The binder covers a surface made mostly of loops and a short helical stretch near the N-terminus of a capsid protein from Bacilli, along with neighbouring strands. This surface offers aromatic and aliphatic side chains, several lysines and exposed backbone groups.

Target sequence: MTIPYPEKYMKPELGIGKLANYQGVQADSLVVGVGGLGFGVGVQVTEDVATTYKDGQFYGISYAKNYVEEIPYGDVEKVGKYKEHEMVPILRKGAIWVKVDEDVLAGENAKALSTGNFGKATISSDPATTPSDTVIGTFKTTASAGNLAVLQINLP

Starting minibinder, with 83 residues and two helices: HHEFPENPTEEDDRKVERWSRNNMEKYRRDFEQRVAYMEENPESEEDRRDYEYQKRDLERDLRERQELLQEFKRDWEEYKRQQ

Structure prediction before any mutation:
Amino acid sequence: MTIPYPEKYMKPELGIGKLANYQGVQADSLVVGVGGLGFGVGVQVTEDVATTYKDGQFYGISYAKNYVEEIPYGDVEKVGKYKEHEMVPILRKGAIWVKVDEDVLAGENAKALSTGNFGKATISSDPATTPSDTVIGTFKTTASAGNLAVLQINLP
Amino acid sequence: HHEFPENPTEEDDRKVERWSRNNMEKYRRDFEQRVAYMEENPESEEDRRDYEYQKRDLERDLRERQELLQEFKRDWEEYKRQQ
């Protein structure tokens, strides 16, 4: 839906980047690079600097700290985003709420998308003609495109 | 970067109202989905305590969003009055 009004009234999806449970959680903390980094997005890392996943190696998912520790005192972009030079916790193992750009079903394999959001990974039955997607985790919930799903990841 | 339109129209009013309503409904639905998931997956006493904390965090977030949508509508009416 398109609106002709200021972005300050626009927020990311409620709960994006929040942990779905605290079981087996492991996260790294890295510095955010140019352009900032949203909550609940795929992350790639170059020389210890975290940026939104695009085409590099999937490193993990930026997770949102609890709001109490993230006092909303910046008037710009503080809504659901880490600024350049801030430290961002990046989930390596755990279950986290993320946005999907396509319909997904609970139990399906997940892949990271160049948008920083997620979609279903397809494993090719004929890799000679159709390469398989890189699986980065498994969806724990069913969701339609544009909504949040729980994504379980377990990186080394 | 968006700003309010210089010459507000009745179509702009409808967009503001529709956008506000749709977002409120989506935020409430998202809240309910998150809470339902947490209630279905309590595995330990530590999970139960974390659930209560997470739920309060989400309740505050929902309230802040509701307040922001009210602020948006107030700011829109004031902007029209000044035009």
């Amino acid at each position: 839906m398109t609106i002709p009004y200021p972005e300050k009234y626009m927020k990311p999806e409620l709960g994006i980047g929040k942990l779905a449970n605290y079981q087996g959680v492991q996260a790294d903390s890295l510095v955010v690079g140019v352009g900032g980094l949203g909550f609940g997005v795929g992350v790639q890392v170059t020389e210890d600097v975290a940026t939104t996943y695009k085409d590099g190696q999937f490193y993990g998912i930026s997770y949102a700290k609890n709001y109490v520790e993230e006092i909303p005192y910046g008037d710009v972009e503080k809504v659901g985003k880490y600024k350049e030079h801030e430290m961002v916790p990046i989930l390596r193992k755990g279950a986290i709420w993320v946005k999907v750009d396509e319909d997904v079903l609970a139990g399906e394999n997940a892949k990271a998308l160049s948008t920083g959001n997620f979609g279903k990974a397809t494993i090719s039955s004929d890799p000679a003609t159709t390469p398989s997607d890189t699986v980065i985790g498994t969806f724990k919930t069913t969701a339609s495109a544009g909504n949040l799903a729980v994504l379980q990841i377990n990186l080394p | 970067h968006h700003e309010f339109p210089e010459n507000p129209t009745e179509e702009d009013d409808r967009k503001v109202e529709r956008w506000s309503r749709n977002n409120m409904e989506k935020y409430r639905r998202d809240f309910e989905q998150r809470v339902a998931y947490m209630e279905e997956n309590p595995e330990s006493e530590e999970d139960r305590r974390d659930y209560e904390y997470q739920k309060r965090d989400l309740e505050r977030d929902l309230r802040e969003r509701q307040e922001l949508l009210q602020e948006f509508k107030r700011d829109w009416e004031e902007y029209k009055r000044q035009q």

At the outset, binder F4, V16, W19 and F72 gather around target Y5 and Y9, binder R65 lies against target K11 and L14, and binder Y37 rests on the patch around target W97. All structures and binding changes here come from computational predictions, not measurements. Each step makes substitutions in the working design, the best binder so far.

## Step 1

What happens when E3F, K15I, Q33L and R65Y are made together?

Result: Predicted affinity is far lower. Binder R65 originally hydrogen-bonds to the backbone of target P12, while the other three residues only graze the target. The variant cannot be placed reliably, so its contacts cannot identify a cause.

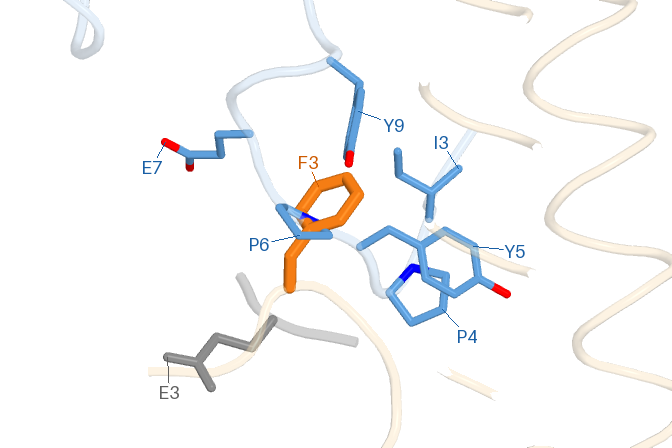
E3F, overlaid on the earlier pose near target P4, Y5 and P6, with the old side chain gray, the new one orange and target residues blue. Here and below, any dashes link polar atoms that lie close in one sampled model; some don't hold up in repeat predictions, and the text doesn't count them.

## Step 2

How does the binder respond to P5A, K26V, D30F and D50E?

Result: It underperforms badly in silico. Of the original residues, only binder D50 makes substantial contact, with target Y22. No dependable bound arrangement emerges, leaving the loss unexplained.

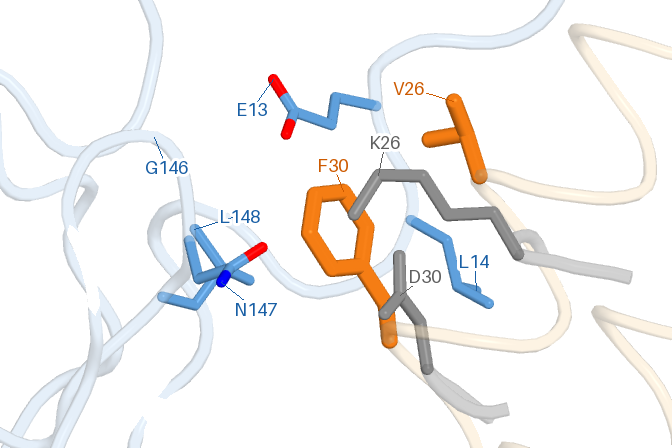
D30F and K26V beside target E13, L14 and N147.

## Step 3

What do H2N, E3G, R34M and D61E do in combination?

Result: The predicted effect is positive, and all four enter the working design. In helix 1, binder M34 gives up arginine's hydrogen bond to the target L14 backbone but lies against target G15 and W97. In helix 2, the longer E61 reaches target L14. An uncharged methionine may suit this largely nonpolar patch, though no substitution is tested alone.

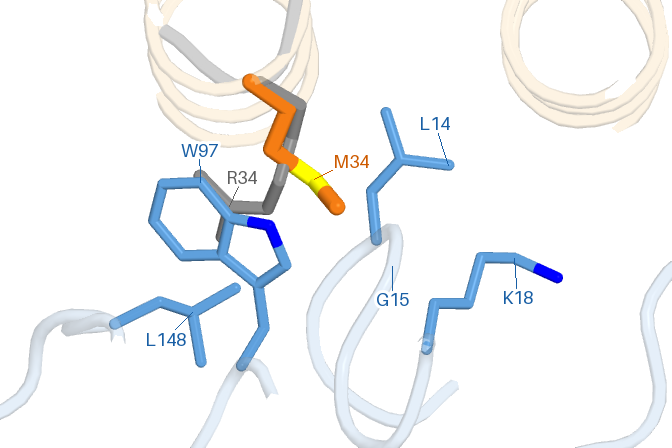
R34M among target L14, G15, W97 and L148.

## Step 4

What follows from R65Q, in helix 2?

Result: The variant is expected to be a much weaker binder. Arginine lies along target K11 and L14 and bonds to the P12 backbone, whereas glutamine bonds to the backbone of target Y9 and K11. These new bonds apparently cannot replace what the longer, charged side chain provides.

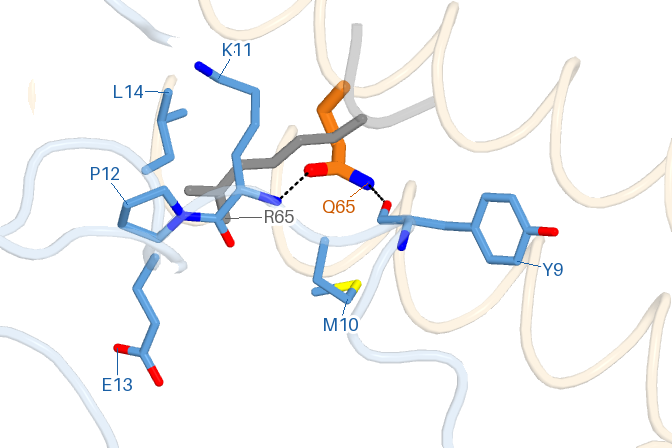
R65Q beside target Y9, K11, P12 and L14.

## Step 5

How does Q54M, also in helix 2, fare?

Result: It outperforms the working design in silico and is kept. Glutamine hydrogen-bonds to target Y22 and the L19 backbone. Methionine instead rests against target N21 and Y22, and binder Y53 also meets that tyrosine. Nonpolar contact with the ring may be worth more than hydrogen bonds that compete with water.

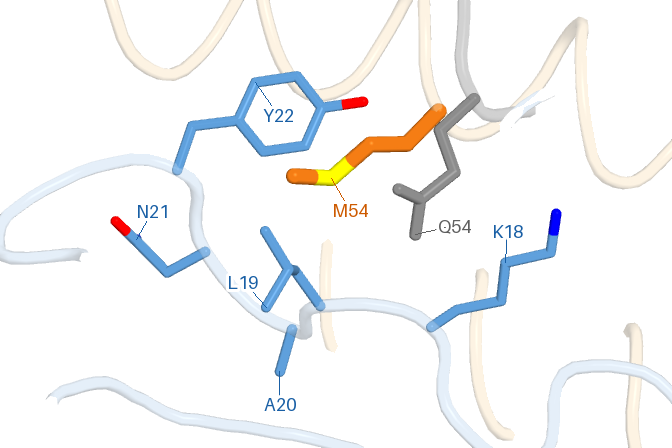
Q54M near target L19, N21 and Y22.

## Step 6

What does M38L do in helix 1?

Result: Predicted affinity is about the same, so binder M38 stays. Methionine has no lasting target contact and leucine only brushes target A20, suggesting that this position contributes little.

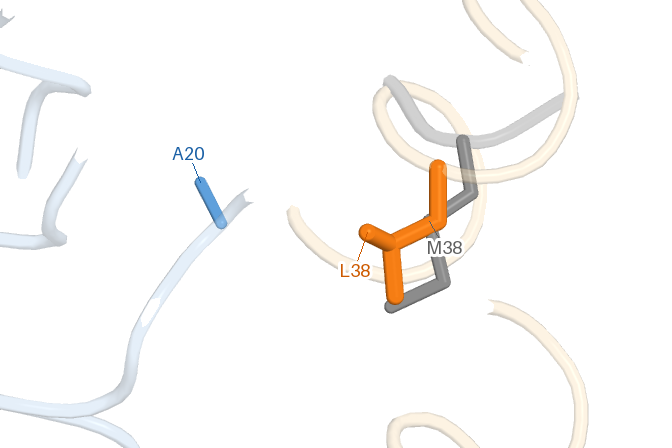
M38L near target A20.

## Step 7

Where do G3Q, Y37K, L62A and E71R take the design?

Result: The predicted effect is strongly negative. Binder K37 retains tyrosine's contacts with target W97, T141 and V150 but loses A20. Binder R71 meets target Y9 in place of a salt bridge to K8. Putting a charge on a largely nonpolar patch is plausibly costly, but the four effects cannot be separated.

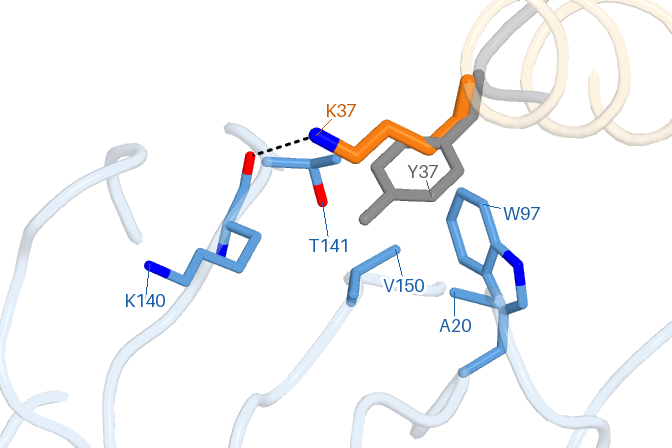
Y37K among target A20, W97, T141 and V150.

## Step 8

What comes of D30N, which turns an acid in helix 1 into an amide?

Result: Predicted affinity is higher, and the substitution is carried forward. Aspartate only skims target E13 and L14. Asparagine hydrogen-bonds to the target L14 backbone and nestles against L14 and L148, while binder K26 gains a salt bridge to target E13. The likely advantage is that an amide can donate a hydrogen bond and does not repel the nearby glutamate.

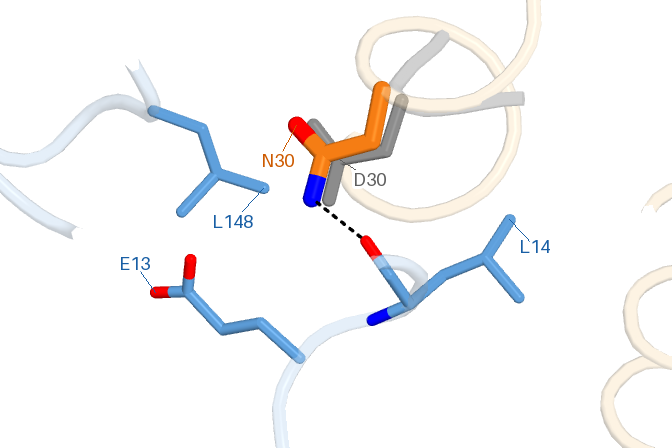
D30N beside target E13, L14 and L148.

## Step 9

With binder M54 and N30 in place, what does R65Q do?

Result: The variant underperforms in silico. Glutamine bonds to the target Y9 backbone and touches K11, but arginine's contacts with target P12 and L14 disappear and the binder shifts. Arginine may help hold the whole interface in position.

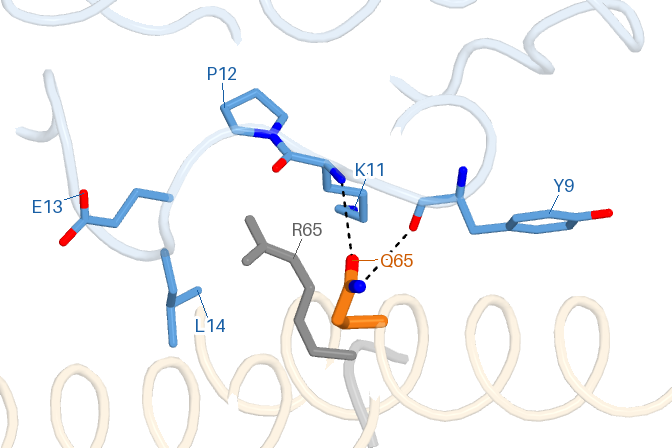
R65Q near target Y9, K11, P12 and L14.

## Step 10

How does R18T, in helix 1, affect the design?

Result: The predicted effect is neutral, and binder R18 remains. Neither side chain consistently touches the target, which probably explains the tolerance.

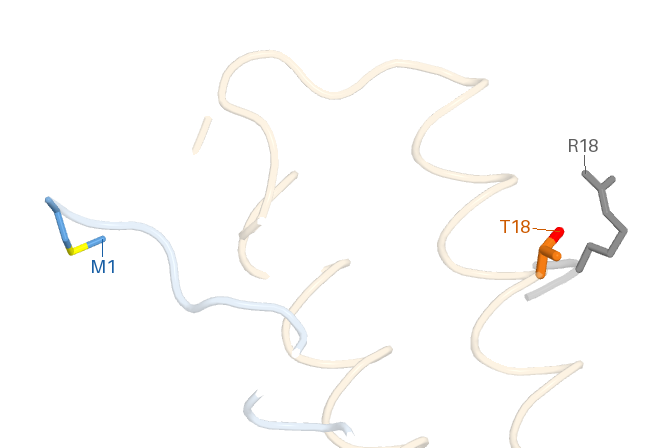
R18T with target M1.

## Step 11

What happens with E71L in helix 2?

Result: Predicted affinity is essentially unchanged, so the substitution is not adopted. Glutamate's salt bridge to target K8 gives way to leucine's contact with target Y9, perhaps an even trade.

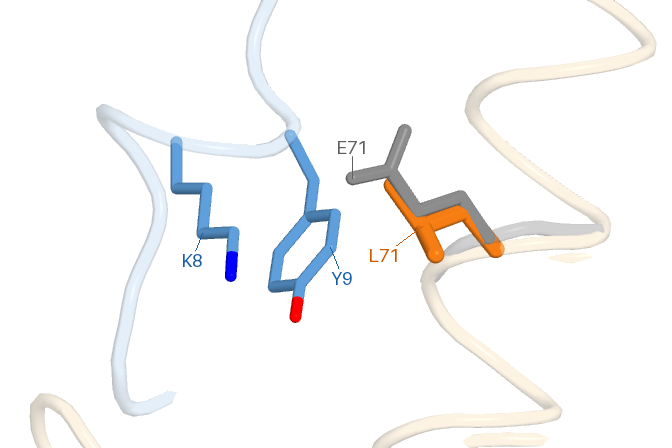
E71L beside target K8 and Y9.

## Step 12

How do F4M, K15F, Y37L and R60F perform together?

Result: A weaker binder is expected. Binder L37 keeps only target W97 among tyrosine's partners, and binder M4 sits more loosely than phenylalanine did. The new phenylalanines reach target I3, P6, Y67 and V68, but these additions seem not to offset the losses.

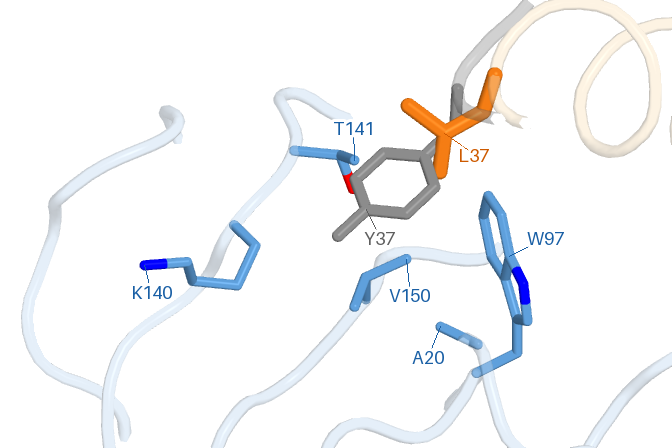
Y37L near target A20, W97, T141 and V150.

## Step 13

What is the effect of K15L, M34Y, L62R and R65Y?

Result: Predicted affinity is much lower. Binder Y34 keeps methionine's partners, but binder R62 hardly touches target L14, and binder Y65 loses both L14 and the bond to target P12. A looser hold on this loop is a possible cause, though the group does not isolate it.

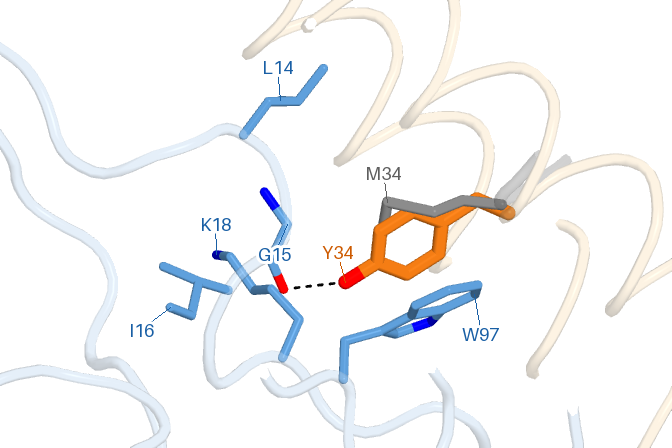
M34Y among target G15, K18 and W97.

## Step 14

What does R65W do on its own?

Result: The predicted effect is negative. Tryptophan keeps the contact with target K11 but loses L14 and the P12 backbone bond. Several binder residues also lose contact with target Y5. Bulk alone appears unable to reproduce arginine's flexible reach and hydrogen-bonding tip.

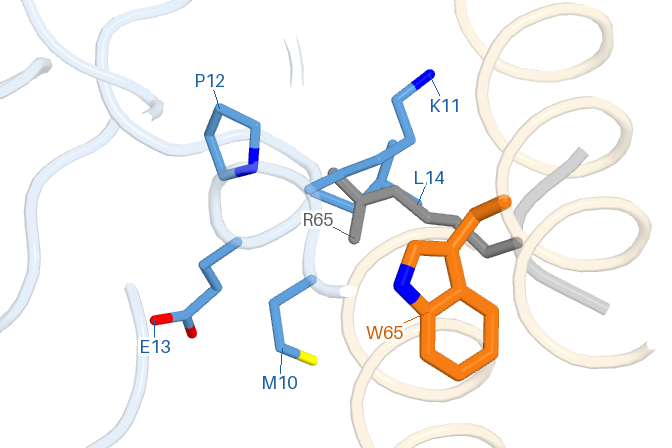
R65W beside target K11, P12 and L14.

## Step 15

How does the design fare with M34G, E46M, E61R and D75E?

Result: It underperforms by a wide margin in silico. Beforehand, binder M34 covers target W97, binder E46 bonds to target Q23, and binder E61 and D75 pair with target K18 and K8, respectively. Removing a side chain and reversing a charge could both hurt, but the variant's placement is too uncertain to tell.

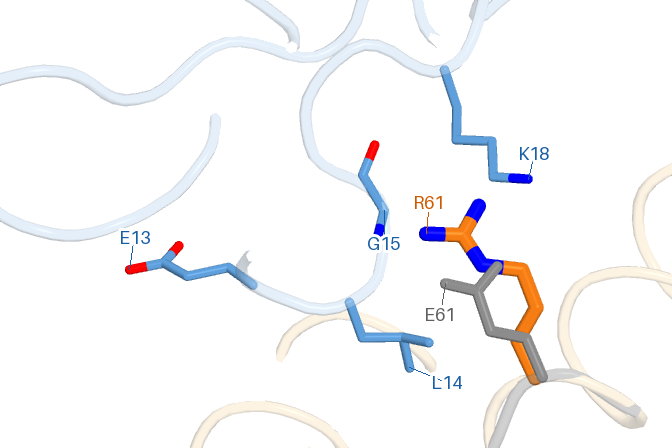
E61R, overlaid on the earlier pose near target L14 and K18.

## Step 16

What follows from K26N, E46Y, Y53R and R60Y?

Result: Predicted affinity is lower. Binder K26's salt bridge to target E13 disappears, as do the hydrogen bonds from binder E46 and Y53 to target Q23 and N66. None of the replacements makes firm contact, so the cost may be shared.

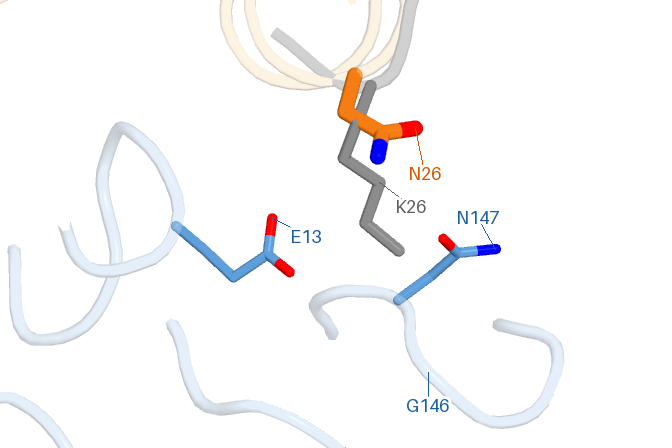
K26N near target E13, G146 and N147.

## Step 17

What do G3E, K15A, M34R and M54Q do together?

Result: This is expected to be a far weaker binder. Three substitutions restore starting residues. Binder R34 keeps target W97 and bonds to the L19 backbone but loses G15 and K18. Binder Q54 only grazes target Y22, where methionine covered both A20 and Y22. This fits a preference for both methionines, although only position 54 has been tested alone.

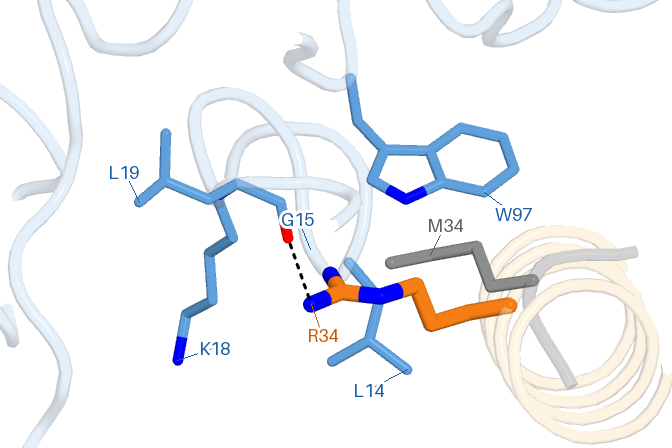
M34R among target G15, K18, L19 and W97.

## The design and its lessons

The best design carries H2N, E3G, D30N, R34M, Q54M and D61E. Its predicted affinity is far higher than the starting binder's, and its interface is modelled with confidence.

Final sequence: HNGFPENPTEEDDRKVERWSRNNMEKYRRNFEQMVAYMEENPESEEDRRDYEYMKRDLERELRERQELLQEFKRDWEEYKRQQ

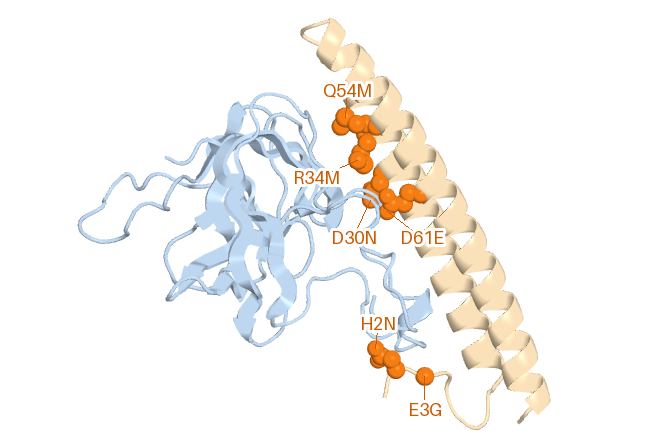
The final complex, with the target pale blue, the binder pale orange and side chains that differ from the start as orange spheres.

The predictions favor a binder that surrounds the target loop containing L14. The clearest preferences come from single substitutions: arginine at binder position 65 to reach target P12 and L14, a neutral amide at binder position 30 to bond to that loop's backbone, and methionine at binder position 54 against target Y22.

Grouped substitutions suggest, less firmly, keeping binder M34 and the broad ring of Y37 over target W97, along with complementary charges from binder K26 to target E13 and binder E61 to target K18. Binder F4, V16, W19 and F72 supply nonpolar cover around target Y5 and Y9, though none is tested alone. Binder positions 18, 38 and 71 tolerate the replacements tried.

The predictions disfavor glutamine or an aromatic ring at binder position 65 and, more tentatively, positive charges at binder positions 34, 37 and 61. They also caution against adding peripheral contacts at the expense of those around target L14 and W97.